Researcher: The target is a STAS/SEC14 domain-containing protein from Rhodobacterales, possibly a single domain of it, and the binder is a 63-residue minibinder.

Target: MLKSASIEQTPTTRPDVFAFRIHGQVTQPDMEALGAYMNEVFDRFDKVSMLLIFDGYEGSETGASSGWESIKSRVRSPAKLDRYAHLGASKATERMVGALGAMLPVEAKGFDRADEDAAWAFVGARPA

Starting design: MSRRELERRIEEALDEFAREAREVAREVMEETGDPDDRRDVRLAYDIFLEVGPRAVAWAVLNQ

Predicted structure:
């Protein structure tokens, strides 16, 4: 289970659905931890869905996490990112998620804080 | 197709993904006036760079 200063995993009812609560100020070590954890997940699962829950998020210190060459060097076996959702993010973030998701064969969507049930249904799981 | 050629195609797709993602992020951030919203947008971009590459590789193999 991932637990970093600002990113904490929430167990789900499905083994292939991974949810994370994001709070406080996200730092580069937080992003590196998430990336490393998800790389291990992608090594073990052919298909994965993700839910990012913004709960007390205060911003990020830096932009890029590990730099593109480092991220690229860690790409191993392909994995399908099936459904990807942000819950409680701004309208601008909903637009970003939609735009980036359109570049990939992924179903990506942003949900307002009031729509928590819809976000969980979209990723096909519930909190455990 | 050889393994080397497949690996080259995946690497090219990964670099294109990163380039296009940076451009999309820049455009959304420029259109977003609220500094708090820009930070939110930046985080979404950073997460996509961390997790999206596996999906890019998947797309190359499954086209």
């Amino acid at each position: 289970m991932l637990k970093s200063a600002s990113i904490e995993q929430t167990p789900t009812t499905r083994p292939d659905v991974f949810a994370f609560r994001i709070h406080g100020q996200v730092t580069q070590p937080d992003m590196e931890a998430l990336g490393a954890y998800m790389n291990e997940v992608f090594d073990r699962f052919d298909k994965v869905s993700m839910l990012l829950i913004f709960d007390g998020y205060e911003g990020s210190e830096t932009g890029a996490s590990s730099g593109w060459e480092s991220i690229k060097s860690r790409v191993r076996s392909p994995a399908k990112l099936d459904r990807y959702a942000h819950l409680g993010a701004s309208k601008a973030t909903e637009r970003m998620v939609g735009a980036l998701g359109a570049m990939l064969p992924v179903e990506a969507k942003g949900f307002d804080r009031a729509d928590e049930d819809a976000a969980w249904a979209f990723v096909g799981a519930r909190p455990a | 197709m050889s393994r080397r050629e497949l690996e080259r195609r995946i690497e090219e797709a990964l670099d294109e993904f990163a380039r296009e993602a940076r451009e999309v992020a820049r455009e959304v951030m420029e259109e977003t006036g609220d500094p708090d919203d820009r930070r939110d947008v930046r985080l979404a971009y950073d997460i996509f760079l961390e997790v999206g590459p596996r999906a890019v590789a998947w797309a190359v193999l499954n086209q």

How does the binder sit?

Modeller: It uses two helices. The first lies against the target's W68, K72 and the stretch from M96 to L104. The second sets L43, I47, F48 and V51 against a broad hydrophobic surface, then meets the target's loop around P78 with R54 and W58. All structures and outcomes here are computational, judged from a predicted interface with no assay behind them. Each variant is compared with the parent sequence, the leading design at that point.

Researcher: What does E11Q/E20K do in the first helix?

Modeller: Predicted affinity is essentially unchanged, so the parent sequence stays. Q11 still touches the target's K72 but gives up the salt bridge, while K20 rests on the target's M103 as glutamate did. Neither negative charge seems essential.

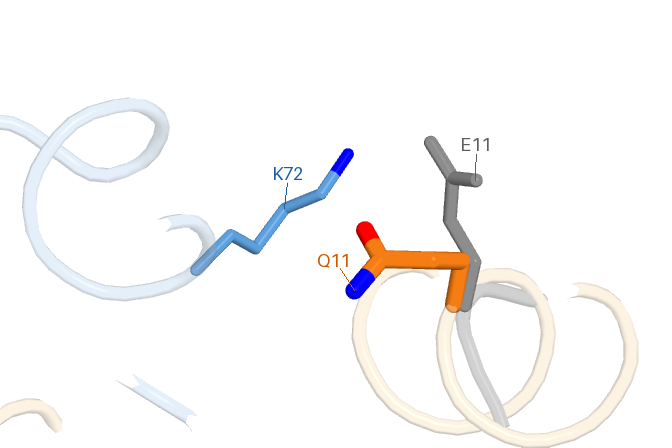
E11Q beside the target's K72, with the old side chain gray, the new one orange and target residues blue. Only one of the repeated predictions is pictured each time, with dashes for its possible hydrogen bonds; only those that persist from model to model count as bonds in the text.

Researcher: And F17Y/R54F, one mutation in each helix?

Modeller: The modelled interface holds level. Y17 keeps an aromatic ring against the target's M103 and L104. At binder position 54, phenylalanine loses arginine's salt bridge to the target's D43 and its side-chain hydrogen bonds, but lies against N39, F42, R74 and V75. Packing may offset the polar losses.

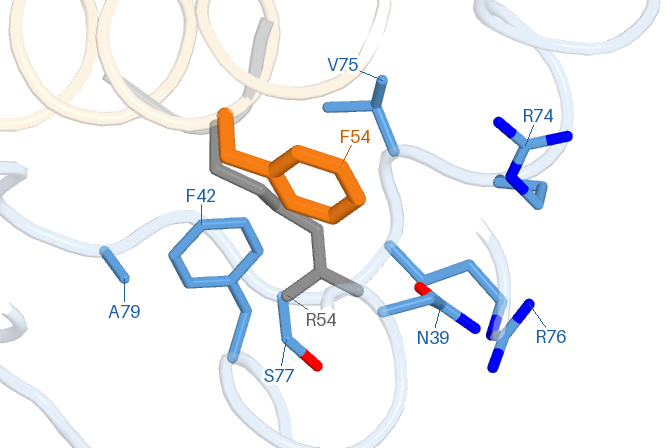
R54F with the target's N39, F42, R74 and V75.

Researcher: How about D46E/A59I in the second helix?

Modeller: There is no real change in predicted affinity. D46 only grazed the target, whereas the longer E46 reaches its A64 and S65. I59 adds the target's L104 to alanine's contact with P105. These extra contacts bring no evident benefit.

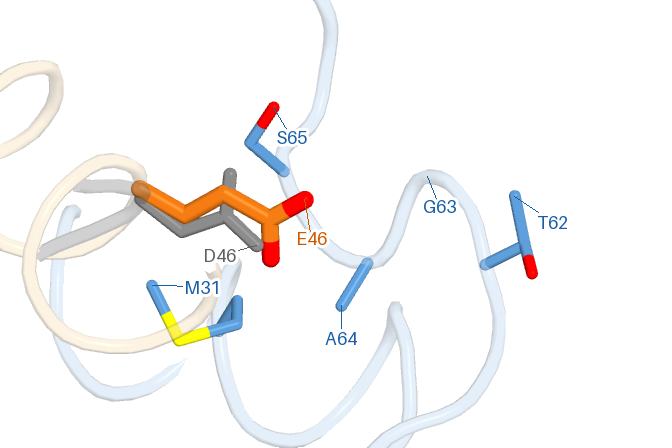
D46E near the target's A64 and S65.

Researcher: What happens with D15E/F17I, both in the first helix?

Modeller: The modelled interface deteriorates sharply. E15 keeps the salt bridge to the target's K72 but loses the hydrogen bond to W68. I17 touches the target's L104 but no longer M103. Either loss could loosen this helix.

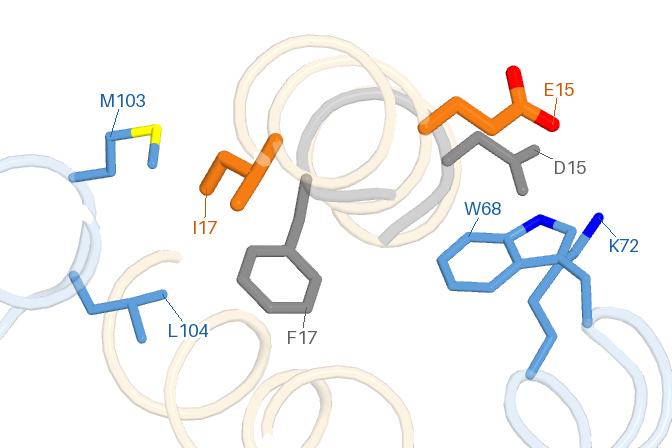
D15E and F17I with the target's W68, K72, M103 and L104.

Researcher: What about L14Y/A55K?

Modeller: Predicted affinity is far lower, and the binder cannot be placed reliably. In the parent sequence, first-helix L14 nestles against the target's W68, K72 and V75, and second-helix A55 against L104. Larger, more polar side chains may not fit there.

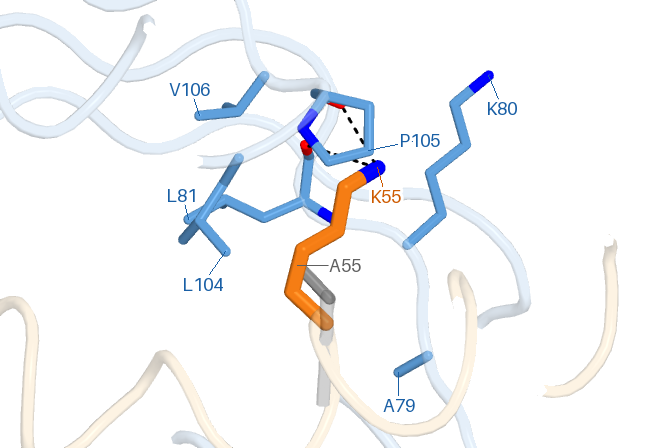
A55K among the target's K80, L81, L104 and P105.

Researcher: And V28I/V51D?

Modeller: The modelled interface deteriorates severely, leaving no trustworthy arrangement to inspect. V28, in the first helix, touched the target's M96. V51, in the second, sat against the target's M38, F42 and M50. Burying a charge there is the likelier culprit, though the mutations are not separated.

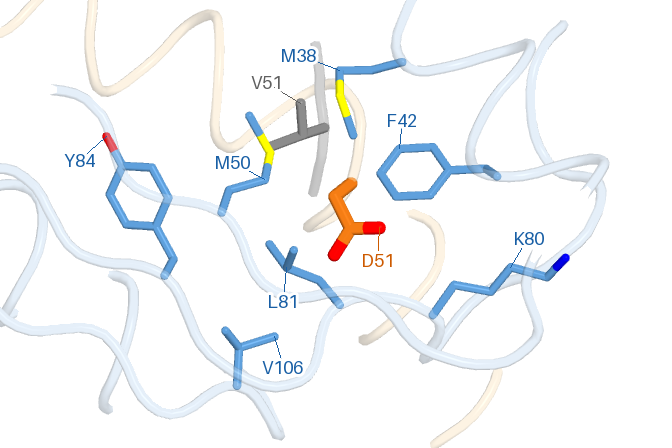
V51D with the target's M38, F42 and M50.

Researcher: How does F17L/A55S fare?

Modeller: Predicted affinity is much lower. L17 keeps the target's M103 and L104 and adds W68, but binder D15 loses its hydrogen bond to that tryptophan. S55 exchanges contact with the target's L104 for a hydrogen bond to L81's backbone. Perhaps the ring matters, or a hydroxyl is costly in this nonpolar spot.

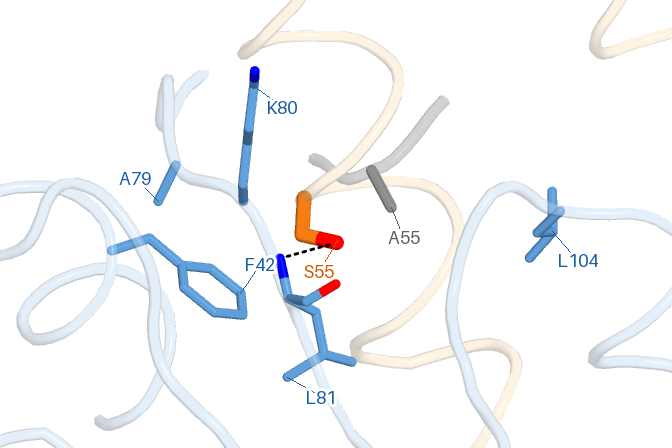
A55S near the target's L81 and L104.

Researcher: What about E20Y/V24W along the first helix?

Modeller: The modelled interface deteriorates greatly, and the binder's position becomes uncertain. E20 and V24 lay against the target's M103 and L100, respectively. Two bulky rings may crowd that target helix.

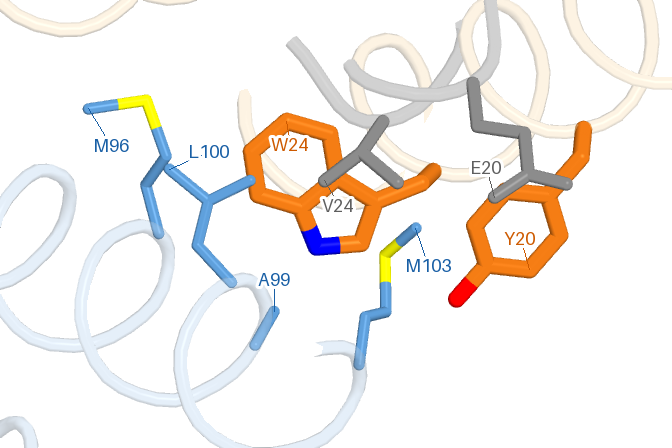
E20Y and V24W facing the target's M96, A99, L100 and M103.

Researcher: And E50M/R54H in the second helix?

Modeller: Predicted affinity is higher, and this variant becomes the parent sequence. E50 touched the target's G35 and I71 and formed a salt bridge with R74. Methionine instead lies along M31, L34 and G35, a nonpolar patch that plausibly suits it. H54 gives up the salt bridge to the target's D43, but hydrogen-bonds to N39, stays against F42 and avoids arginine's like-charge approach to R76. Either mutation could contribute.

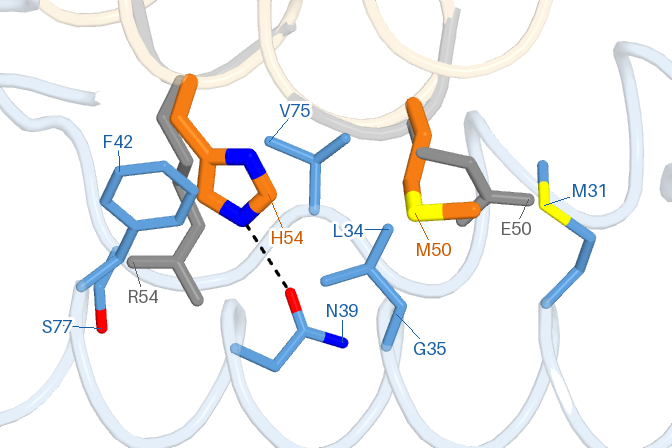
E50M and R54H with the target's M31, L34, G35, N39 and F42.

Researcher: What does V24N/V51L do on that background?

Modeller: The modelled interface deteriorates. Polar N24 only skims the target's L100, which valine rested against. L51 keeps the target's M38 and M50 but loses F42, suggesting that shape matters there as well as hydrophobicity.

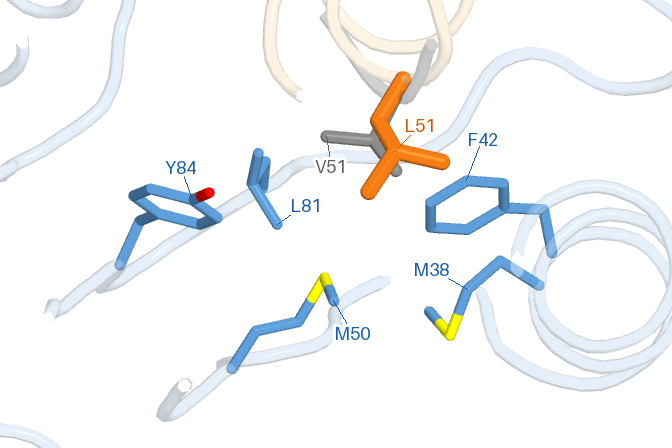
V51L with the target's M38, F42 and M50.

Researcher: How about F48Y/W58Y, both in the second helix?

Modeller: Predicted affinity comes out lower. Y48 hydrogen-bonds to the backbone of the target's L100 but loses phenylalanine's contacts with Y84 and L104. The smaller Y58 still covers the target's P78 to K80 but misses P105. The new bond apparently cannot repay the lost packing.

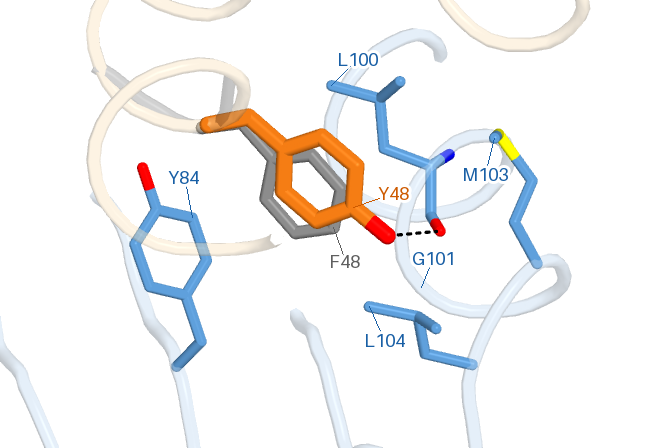
F48Y with the target's Y84, L100 and L104.

Researcher: And L14V/H54D?

Modeller: The modelled interface deteriorates a great deal. The shorter V14 makes no lasting contact where leucine met the target's W68 and K72, and neighbouring binder D15 loses its bonds to both. D54 gains a salt bridge with the target's R74 but drops the hydrogen bond to N39. The first helix appears to lose an anchor, though either mutation may be responsible.

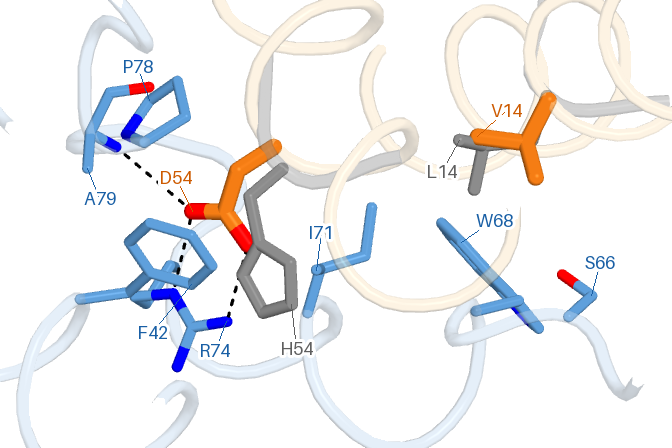
L14V and H54D with the target's F42, W68, R74 and A79.

Researcher: What happens with E11Y/L43T?

Modeller: Predicted affinity is far lower. Y11 touches the target's K72 without a salt bridge, a loss tolerated earlier with glutamine. Second-helix L43 contacted the target's I22, V26, M31, F54 and Y57. Threonine keeps only Y57, hydrogen-bonding to it and S60. An underfilled hydrophobic pocket is the more plausible cause.

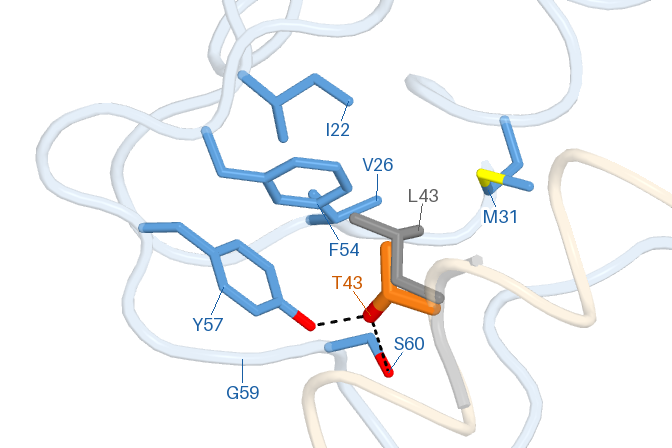
L43T among the target's I22, V26, M31, F54, Y57 and S60.

Researcher: What about V24I/V28T in the first helix?

Modeller: The modelled interface improves, making this the new parent sequence. Valine at 24 contacted the target's L100, and isoleucine extends to A99 and M103 too. T28 keeps valine's contacts with the target's A92 and M96. Fuller nonpolar packing at 24 may explain the gain, but neither mutation appears alone.

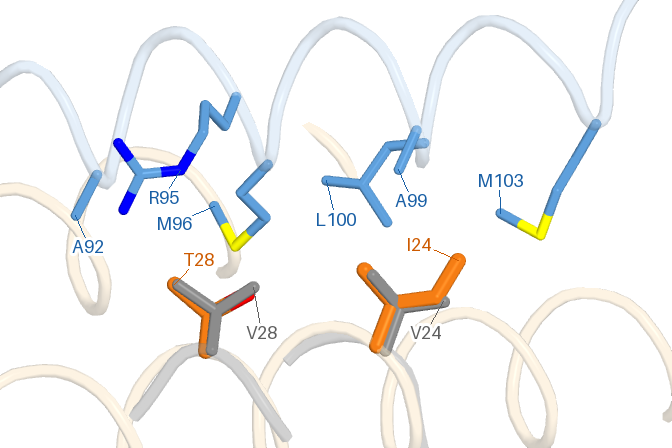
V24I and V28T along the target's A92, M96, A99, L100 and M103.

Researcher: And A25H/A59R?

Modeller: Predicted affinity is much lower. First-helix H25, like alanine, merely brushes the target's M96. R59 stays against the target's P105 and adds a hydrogen bond to M103's backbone. However, the binder shifts, and its D15 loses the bond to W68. The local contacts do not explain that movement.

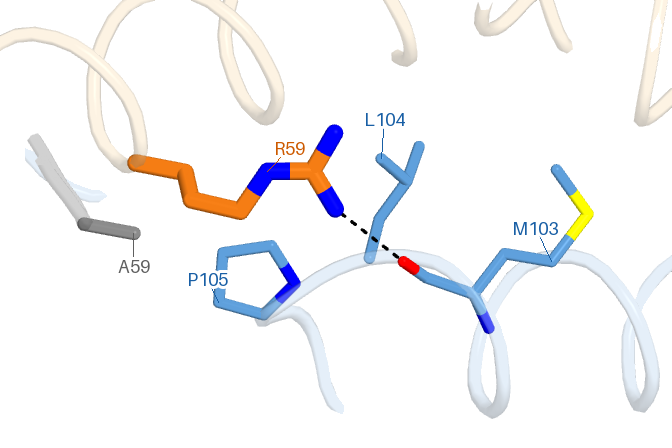
A59R beside the target's M103, L104 and P105.

Researcher: How does D40E/H54R fare in the second helix?

Modeller: The modelled interface is about the same, so the parent sequence stays. E40 keeps aspartate's hydrogen bond to the backbone of the target's S90 and adds bonds to S90's side chain and T93. R54 regains its salt bridge with the target's D43. This hints that methionine drove the earlier E50M/R54H gain, although D40E clouds the comparison.

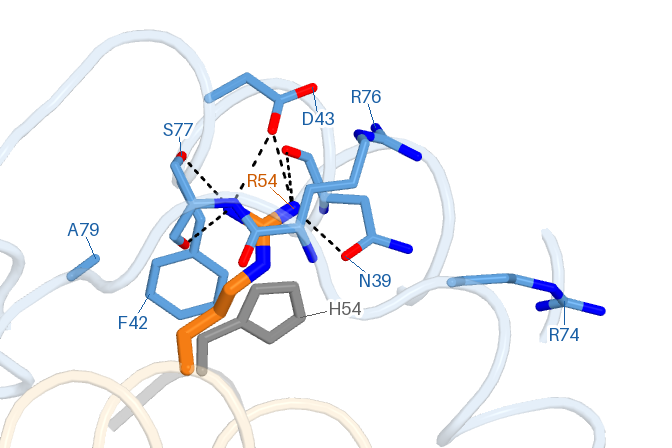
H54R with the target's N39, F42, D43, R76 and S77.

Researcher: What about F17M/D46T?

Modeller: Predicted affinity is lower. M17 keeps the target's M103 and reaches W68 but loses L104. In this parent sequence D46 hydrogen-bonds to the target's S65, and threonine trades that for contact with M31. Losing either the ring or the bond could account for it.

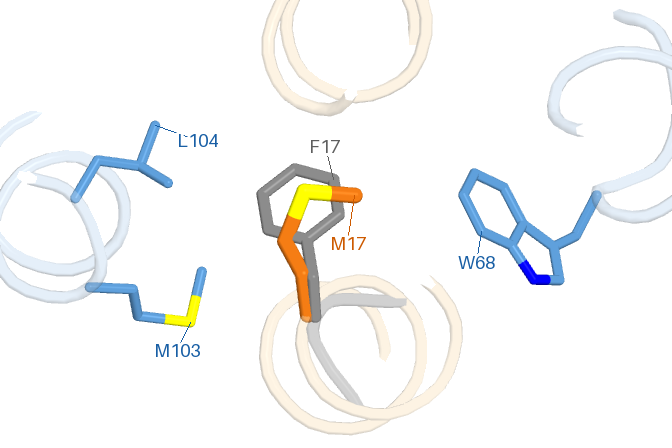
F17M with the target's W68, M103 and L104.

Researcher: And F17P/D40G?

Modeller: The modelled interface deteriorates drastically, with no dependable placement of the binder. The mutations remove F17's ring from the target's M103 and L104, and D40's side chain from F54, A89 and S90. Proline and glycine also tend to destabilize helices, so the fold itself may suffer.

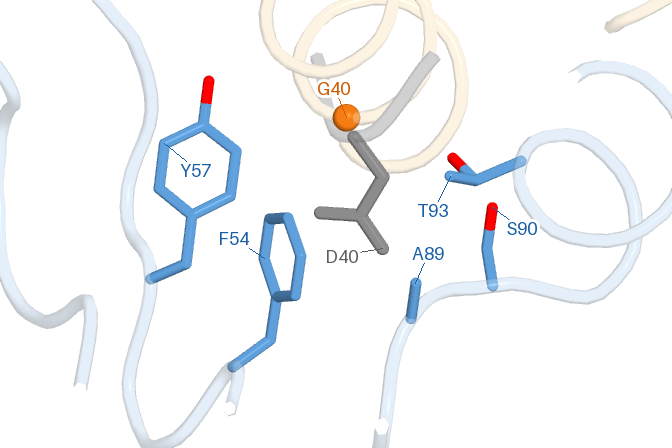
D40G near the target's F54, A89 and S90.

Researcher: What does I24L/H54F do?

Modeller: It lowers predicted affinity. L24 keeps the target's A99 and L100 but exchanges M103 for M96. Phenylalanine at binder position 54 stays against the target's F42 and V75 but cannot hydrogen-bond to N39. Since it was tolerated in F17Y/R54F, the altered shape at 24 may matter, though the backgrounds differ.

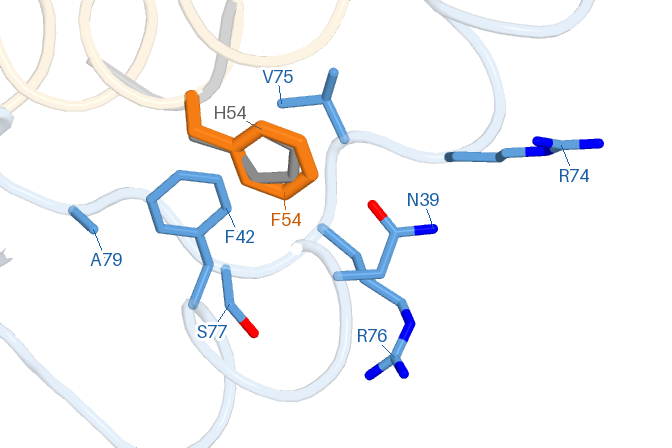
H54F with the target's N39, F42, V75 and S77.

Researcher: Where does that leave the design?

Modeller: The best design carries V24I/V28T/E50M/R54H. Its predicted affinity is far higher than the starting design's, and its interface is modelled with confidence.

Final design: MSRRELERRIEEALDEFAREAREIARETMEETGDPDDRRDVRLAYDIFLMVGPHAVAWAVLNQ

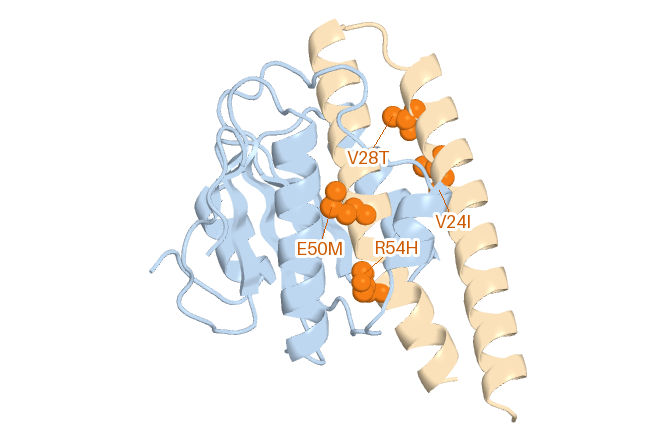
The final complex, with the target pale blue, the binder pale orange and the side chains that differ from the start as orange spheres.

Researcher: What does this target want from a binder?

Modeller: The predictions favor closely fitted nonpolar side chains, though paired mutations make each position's preference an inference. In the binder's second helix, that means leucine at 43, isoleucine at 47, phenylalanine at 48 and valine at 51. Methionine at 50 covers the target's M31 and L34, and tryptophan at 58 spans its P78 loop and P105. Histidine or arginine suits 54, combining hydrogen bonding with contact to the target's F42.

In the first helix, they favor leucine at 14 and aspartate at 15 against the target's W68 and K72, an aromatic ring at 17, and isoleucine at 24 against the target's A99, L100 and M103. Threonine fits at 28, and the charges at 11 and 20 appear negotiable.

They argue against polar or charged replacements at 43, 51 and 55, a ring or amide at 24, resizing 14, and proline or glycine substitutions within the helices. Above all, they disfavor giving up hydrophobic packing merely to add a hydrogen bond.